User: What chemical problem does the flagellar protein FliT from Thalassotalea pose for a nanobody?

Advisor: The site is helical, mixing charged and polar side chains with greasy ones. A binder must bury nonpolar surface without stranding polar groups that water would otherwise satisfy.

User: The target sequence is: MSFASLYQQIDDLSAEITALTEKSEFEHVEAKLALRLELLKKVTEQVRQTGNDQDEKTLRTFLLNVQAQDKIQLEILAKERTKSLDDGQKQSKIKKAVNTYQIVSDN

The starting nanobody is: QVQLQESGGGLVQAGGSLRLSCVASGRTSSIGAIVWFRQAPGKERKFVAAINRVVSSYAESVKGRFTISRDNAKNTVHLQMNSLKPEDTAVYYCHSFVPSEARNYWGKGTQVTVSS

Predicted structure:
Amino acid sequence: MSFASLYQQIDDLSAEITALTEKSEFEHVEAKLALRLELLKKVTEQVRQTGNDQDEKTLRTFLLNVQAQDKIQLEILAKERTKSLDDGQKQSKIKKAVNTYQIVSDN
Amino acid sequence: QVQLQESGGGLVQAGGSLRLSCVASGRTSSIGAIVWFRQAPGKERKFVAAINRVVSSYAESVKGRFTISRDNAKNTVHLQMNSLKPEDTAVYYCHSFVPSEARNYWGKGTQVTVSS
């Protein structure tokens, strides 16, 4: 099994999440973040099973890239949360997305 | 394959400015994000700034002072560095990840030295 497929799926999800967040379309962001986290865990497990130093270095740098991009998304969500304090459904979706980003960042 | 080449480093006094460039060549349509890292003597490489098709991001230590930008027609990413401090002294590396190849690409780095 190629790691390239998992990396591509993670990048595709990241781009989709960014586009949805930029358009303030938060309905599906939490579910897509959860799926991306699942794929991140999967690629991490498979890379560690190989014991290959180059694959480990590739993963580490990729994760730094993901974390860098996530920081901007969290800032966008925080601004939208403040702007929309009186919309309970929107606030719930934003809160779920923020929590999911924070789980990815802690890993 | 992708090749990355940094330029624009040099010696500058504290408070000054430099503009770094990272030129990408080869299969550049495979590039999603360009990331700048820096490495001070005896330290680990640390994230500075990143840009992809939609967003840019910055390390907290450089926010408000550095600006990353992208010229897609020339496959070039720039890092405008203003209000430079001695703590910014490092070799600056441009980096890209290509998912279809599962590979990281690095430039050879450009030295930035900020004197007090």

How are swaps judged?

Advisor: Each candidate is compared with the reference, the best design so far. All structures and outcomes here are computed, and none is measured. Numbering runs sequentially along each chain, without an antibody scheme. The starting nanobody has no reliably modelled binding position.

User: What about tyrosine in place of both Val54 in CDR2 and Pro99 in CDR3?

Advisor: The pair is predicted to be deleterious. Aromatic rings offer surface to bury, but the placement remains uncertain, so no contacts explain the result.

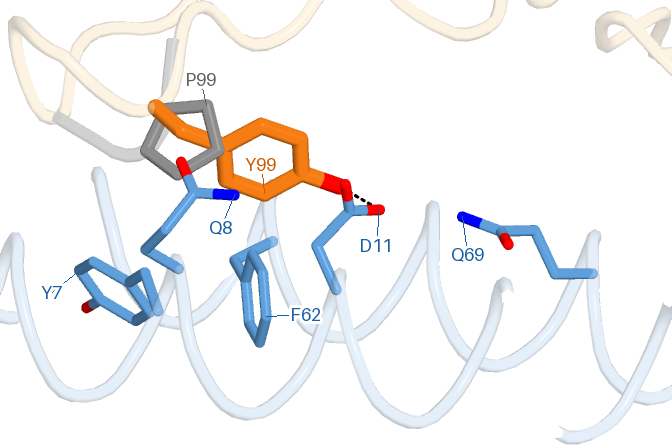
Tyrosine in place of Pro99, with the old side chain gray, the new one orange, and target residues including Tyr7, Gln8 and Asp11 blue. Throughout, dashed lines are the polar contacts of just the one model drawn; some don't hold up in repeat predictions, and the text doesn't count them.

User: Lysine in place of Val54, isoleucine in place of Ser56 in CDR2, and tyrosine in place of Pro99?

Advisor: Predicted affinity decreases. With added charge and bulk, the nanobody still finds no definite position.

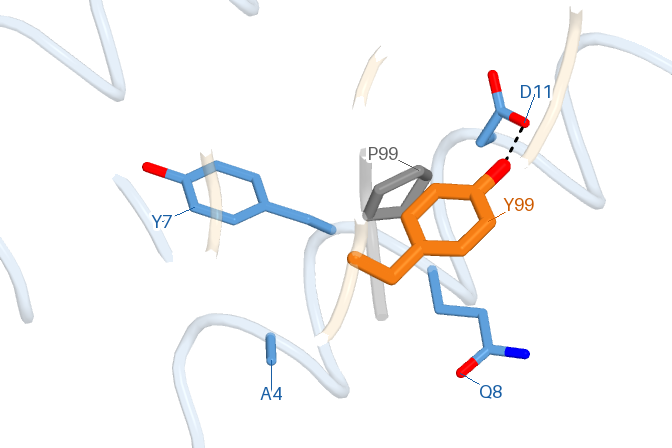
Tyrosine in place of Pro99, with target Ala4, Tyr7, Gln8 and Asp11.

User: Threonine in place of Ser56 and, in CDR3, threonine in place of Phe97 and asparagine in place of Ser100?

Advisor: The calculation disfavors them. CDR3 trades an aromatic ring for a small polar group, but no trustworthy interface shows whether that matters.

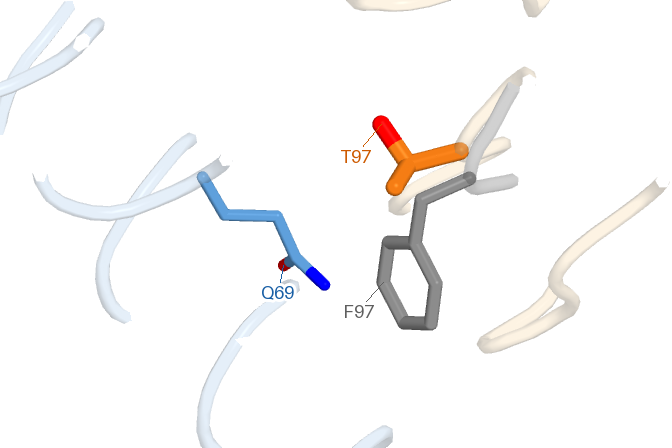
Threonine in place of Phe97, with target Gln69 and the old binder overlaid on the new pose.

User: Glycine in place of Ser57 in CDR2, leucine in place of Phe97, and threonine in place of Pro99?

Advisor: This is computed to be unfavorable. Gaining glycine and losing proline can loosen loops, though the docking is too uncertain to establish a cause.

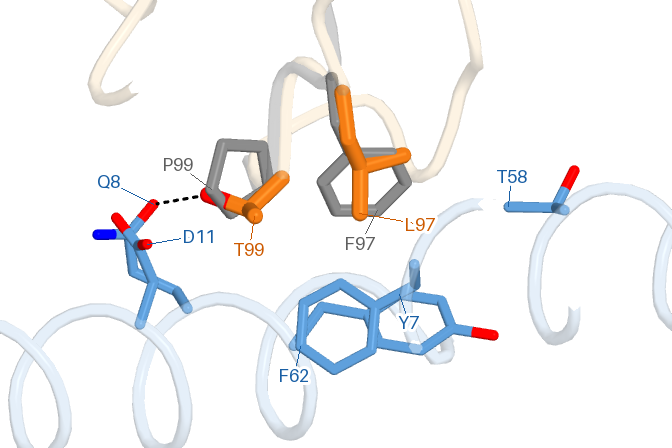
Threonine in place of Pro99 and leucine in place of Phe97, with target Tyr7, Gln8 and Phe62.

User: Glycine in place of both Ser56 and Phe97, with alanine in place of Asn104 in CDR3?

Advisor: These swaps are expected to reduce affinity. All remove side-chain atoms, and the binding mode stays unresolved.

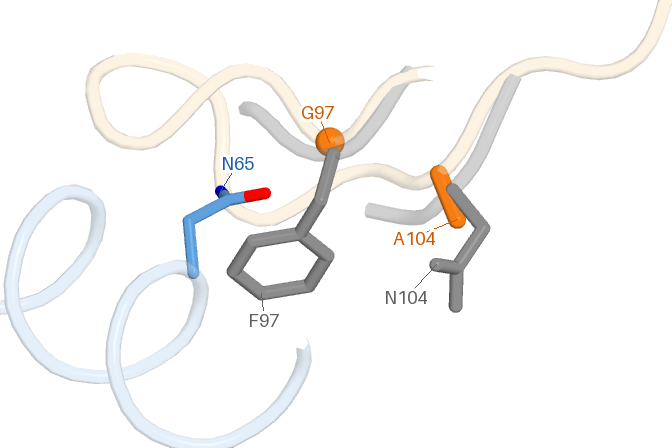
Glycine in place of Phe97 and alanine in place of Asn104, with target Asn65 and the old binder overlaid on the new pose.

User: Arginine in place of Ser57, alone?

Advisor: It is predicted to be deleterious. The long, positive side chain brings no dependable contacts.

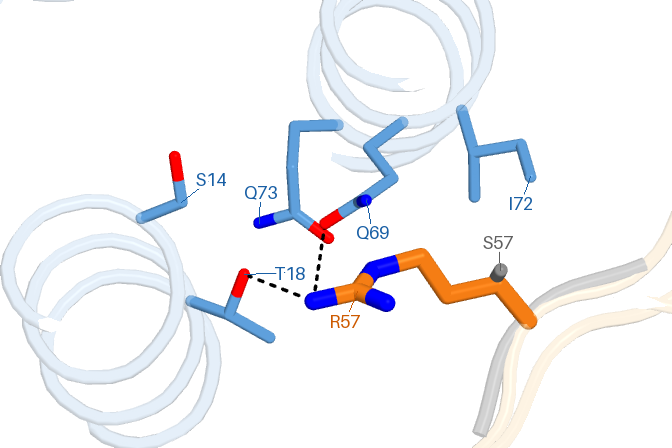
Arginine in place of Ser57, with target Thr18, Gln69 and Ile72 and the old binder overlaid on the new pose.

User: Phenylalanine in place of Ser100?

Advisor: Predicted affinity decreases. An extra ring in CDR3 does not settle the nanobody on the target.

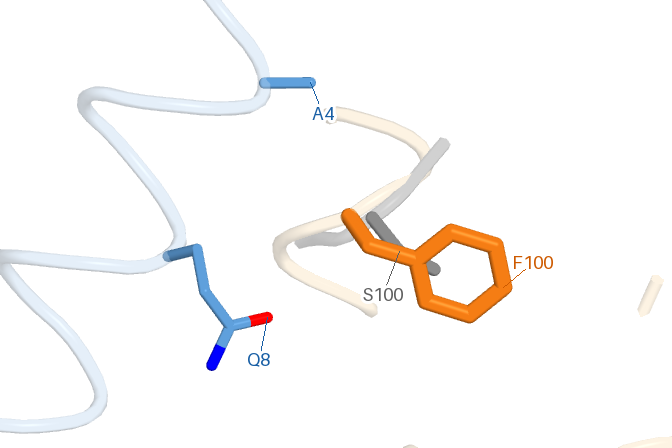
Phenylalanine in place of Ser100, with target Ala4 and Gln8.

User: Proline in place of Ala50 in CDR2, and glycine in place of Phe97?

Advisor: The calculation disfavors both together. Either could disturb the backbone, but there is no credible complex to inspect. The starting design remains the reference.

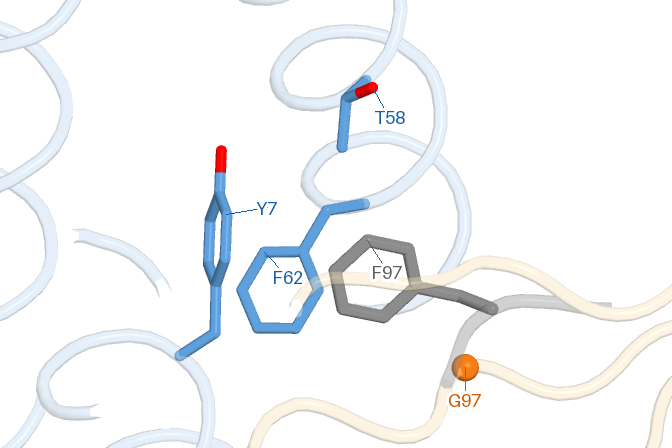
Glycine in place of Phe97, with target Tyr7, Thr58 and Phe62.

User: Leucine in place of Ala33 in CDR1, and alanine in place of Ser57?

Advisor: Predicted affinity increases greatly, and a well-defined complex appears. Leu33 rests against target Ala68, Gln69 and Ile72, while Ala57 meets target Lys71 and Ile72. A longer hydrocarbon at one position and a lost hydroxyl at the other plausibly suit this largely nonpolar patch, though their shares cannot be separated here. Both swaps enter the reference.

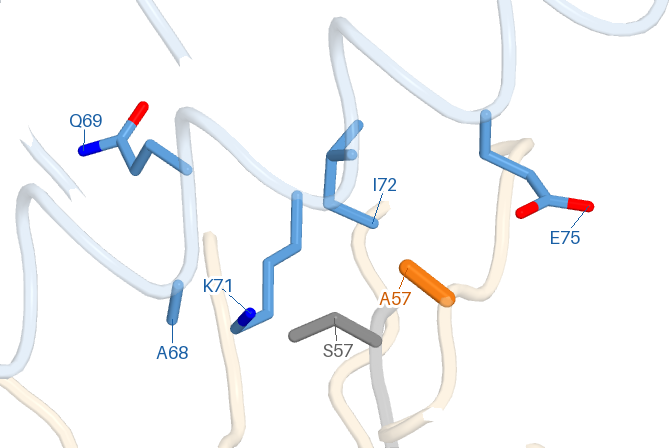
Alanine in place of Ser57, with target Ala68, Lys71 and Ile72.

User: Aspartate in place of both Asn52 and Ser56 in CDR2?

Advisor: That is computed to be strongly unfavorable. Asn52 only grazes target Thr18 and Ile72, whereas Asp52 brings negative charge close to target Glu22. Position 56 brushes target Ile72 and Glu75 before and after. Repulsion from this acidic neighborhood is the likely cause, so the reference stands.

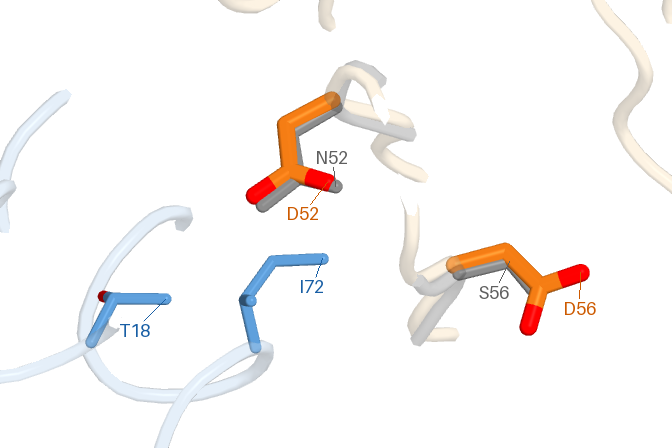
Aspartate in place of Asn52 and Ser56, with target Thr18 and Ile72.

User: Valine in place of Ala50, proline in place of Ser56, and leucine in place of Asn104?

Advisor: Predicted affinity decreases sharply. Val50 adds target Ala68 to the Ile72 contact of Ala50, and Pro56 only skims target Glu75. Leu104 lies against target Thr58 and Thr61 but cannot make the hydrogen bond from Asn104 to the Thr58 backbone. Despite gains elsewhere, Leu33 loses target Ala68 and Ile72, and Phe97 loses target Asn65. Crowding may displace them, but no single swap can be blamed.

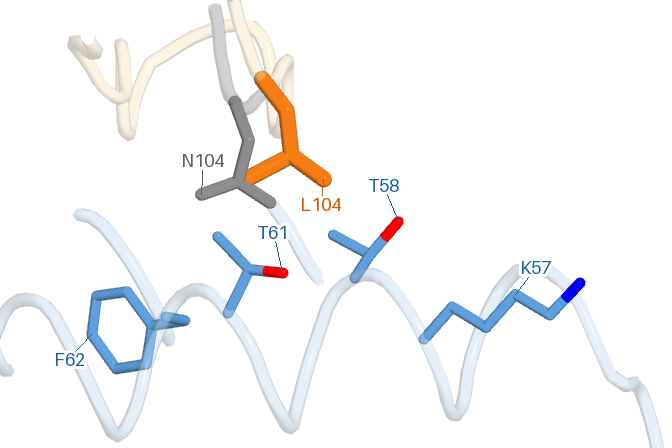
Leucine in place of Asn104, with target Thr58, Thr61 and Phe62.

User: Alanine in place of Leu33, and serine in place of Asn104?

Advisor: The pair is predicted to be deleterious. Ala33 holds none of leucine's contacts steadily, and the binder's Val55 loses target Ile76. Ser104 hydrogen-bonds to target Thr61 instead of the Thr58 backbone. Since a polar bond survives there, the shortened side chain at 33 is the likelier cost.

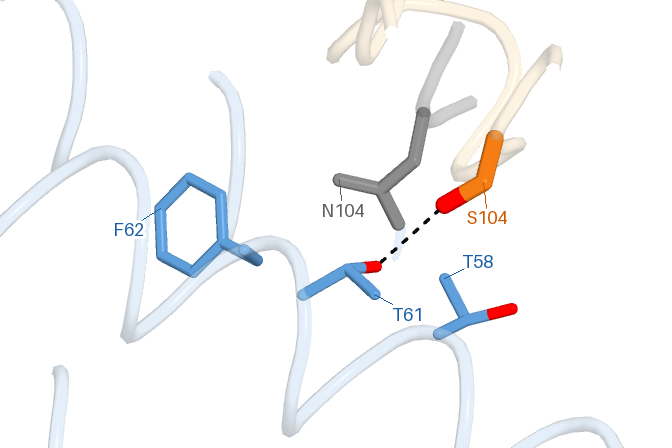
Serine in place of Asn104, with target Thr58, Thr61 and Phe62.

User: Histidine in place of Leu33, leucine in place of Ala50, and asparagine in place of Val55 in CDR2?

Advisor: They are expected to reduce affinity substantially. His33 hydrogen-bonds to target Asn65 and keeps Gln69 but leaves Ala68 and Ile72, while Leu50 spreads over target Ala68, Gln69 and Ile72. Asn55 bonds to target Glu22, giving up valine's contacts with Glu75 and Ile76. Phe97 again loses target Asn65. The new hydrogen bonds apparently fail to repay the rearranged packing.

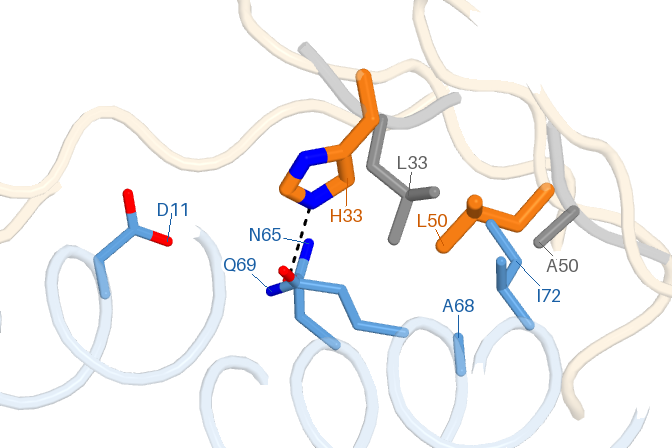
Histidine in place of Leu33 and leucine in place of Ala50, with target Asn65, Ala68, Gln69 and Ile72.

User: Threonine in place of Leu33, by itself?

Advisor: The calculation disfavors it. Threonine loses target Ala68 and scarcely reaches Gln69 and Ile72. This isolates position 33, and suggests that leucine's reach and nonpolar surface matter.

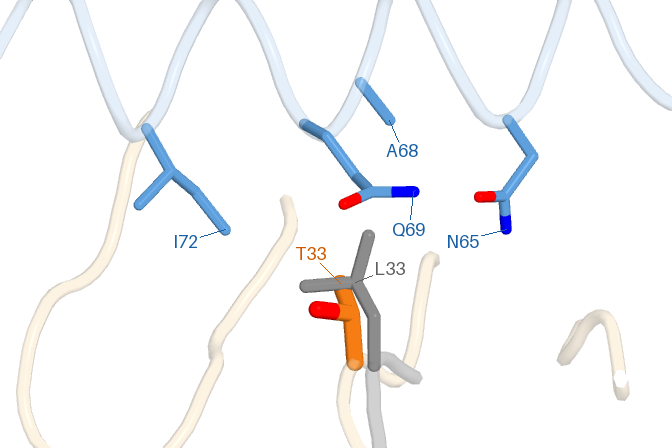
Threonine in place of Leu33, with target Ala68, Gln69 and Ile72.

User: Threonine in place of Leu33 again, with serine in place of Ala57 and valine in place of Phe97?

Advisor: Predicted affinity decreases steeply, and the binding position becomes uncertain. In the reference, Leu33 and Ala57 cover the patch around target Ile72, while Phe97 contacts target Tyr7, Phe62 and Asn65. Thr33 alone preserves a defined complex, so the further damage probably comes from the hydroxyl at 57, the missing ring at 97, or both.

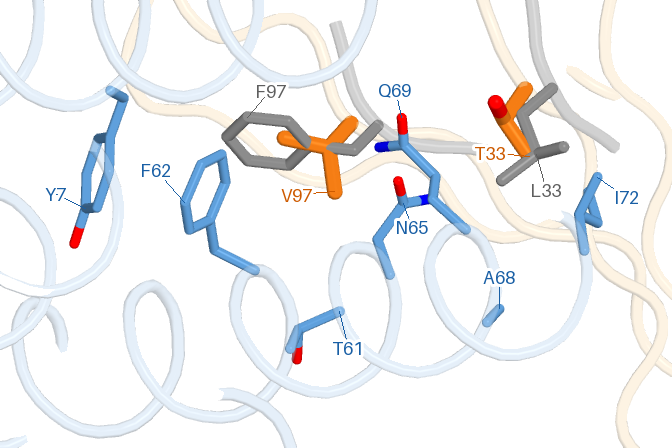
Valine in place of Phe97 and threonine in place of Leu33, with target Tyr7, Phe62, Asn65 and Ile72.

User: Aspartate in place of Asn104?

Advisor: This swap is predicted to be beneficial and joins the reference. Asp104 stays against target Thr61 and hydrogen-bonds to it instead of the Thr58 backbone. Phe97 gains target Thr58 and Pro99 gains target Tyr7, although Leu33 loses target Ile72. A carboxylate is a strong hydrogen-bond acceptor, which may help. The Ser104 candidate shows a similar bond and the same gains, however, so these contacts alone do not ensure improvement.

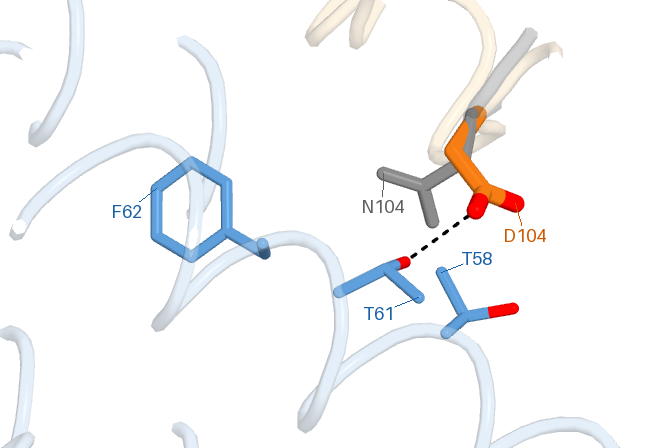
Aspartate in place of Asn104, with target Thr58, Thr61 and Phe62.

User: Arginine in place of Val54, alanine in place of Pro99, and glycine in place of Asp104?

Advisor: The combination is computed to be favorable, and all three swaps carry forward. Val54 has no lasting contact, whereas Arg54 forms a salt bridge with target Glu22. Ala99 keeps proline's contacts with target Tyr7, Gln8 and Asp11. Gly104 gives up the hydrogen bond and hardly meets target Thr61, while framework Trp106 gains target Leu64. Charge pairing is an appealing explanation, but no candidate isolates it.

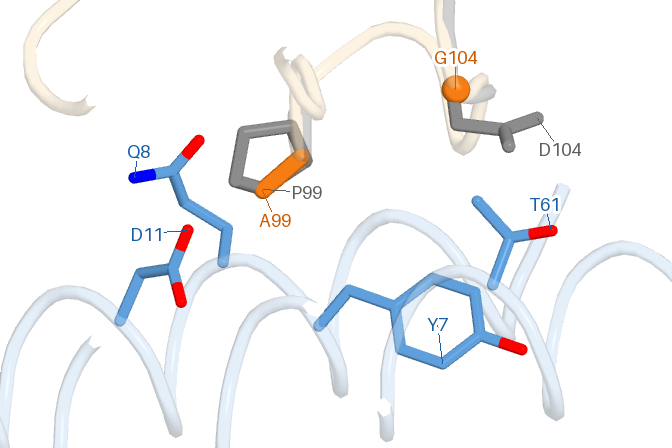
Alanine in place of Pro99 and glycine in place of Asp104, with target Tyr7, Gln8, Asp11 and Thr61.

User: Glycine in place of both Val55 and, in CDR3, Ala102?

Advisor: The pair is predicted to be neutral, leaving the reference unchanged. Gly55 retains only a trace of valine's packing against target Ile72 and Ile76, and Gly102 loosens alanine's hold on target Ala4 and Tyr7. Trp106 also loses target Leu64. The binder's Asn52 may compensate by meeting target Ile72 and hydrogen-bonding to Gln69.

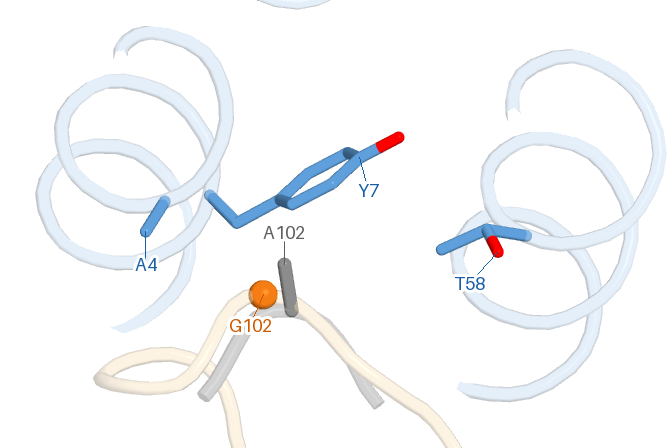
Glycine in place of Ala102, with target Ala4, Tyr7 and Thr58.

User: Methionine in place of Ile34 in CDR1, glycine in place of Val55, and aspartate in place of Gly104?

Advisor: Predicted affinity is essentially unchanged, so none is kept. Neither residue at 34 steadily touches the target. Gly55 again sheds packing, while Asp104 restores the hydrogen bond to target Thr61. Elsewhere, gains such as Asn52 against target Ile72 seem to offset losses such as Phe47 against target Lys71.

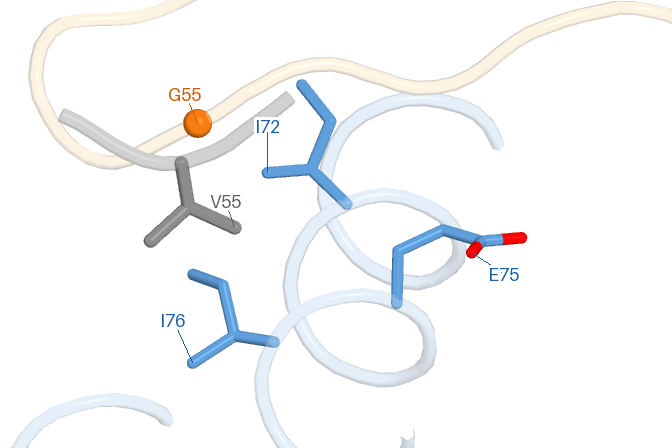
Glycine in place of Val55, with target Ile72, Glu75 and Ile76.

User: Which design comes out best overall?

Advisor: The one carrying Leu33, Arg54, Ala57, Ala99 and Gly104, with a confidently modelled interface and predicted affinity far above the start: QVQLQESGGGLVQAGGSLRLSCVASGRTSSIGLIVWFRQAPGKERKFVAAINRRVSAYAESVKGRFTISRDNAKNTVHLQMNSLKPEDTAVYYCHSFVASEARGYWGKGTQVTVSS

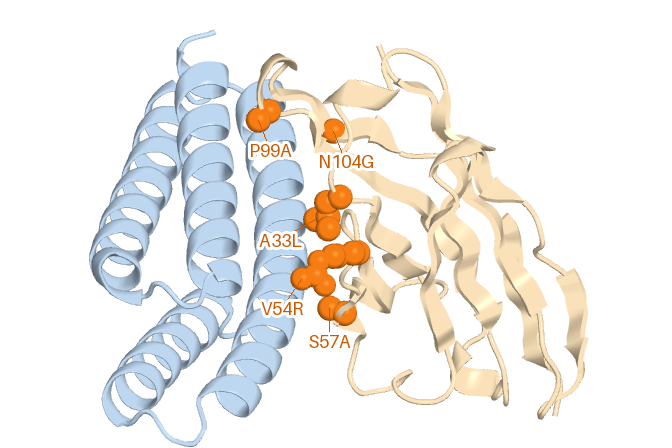
The whole final complex, with the target pale blue, the binder pale orange, and side chains that differ from the start as orange spheres.

User: What does this target want from a binder?

Advisor: The predictions favor nonpolar coverage of the helix bearing target Ala68 and Ile72: leucine's reach at 33, with small alanines at 50 and 57, supported by Val35 and Phe47. In CDR3, they favor keeping aromatic Phe97 against target Tyr7, Thr58, Thr61, Phe62 and Asn65. Nearby, Ala99 and Ala102 meet target Tyr7, and the Ser100 backbone hydrogen-bonds to target Gln8. Framework Phe37 and Trp106 cover target Leu64.

Positive side chains complement the acidic residues in the model, with Arg54 pairing with target Glu22 and framework Lys63 with target Glu75. Position 104 accepts aspartate or, alongside other swaps, glycine, and Val55 appears replaceable.

The calculation disfavors shorter or polar residues at 33. On the weaker evidence of combined swaps, it also argues against acids at 52 and 56, extra bulk at 50, and removing the ring at 97.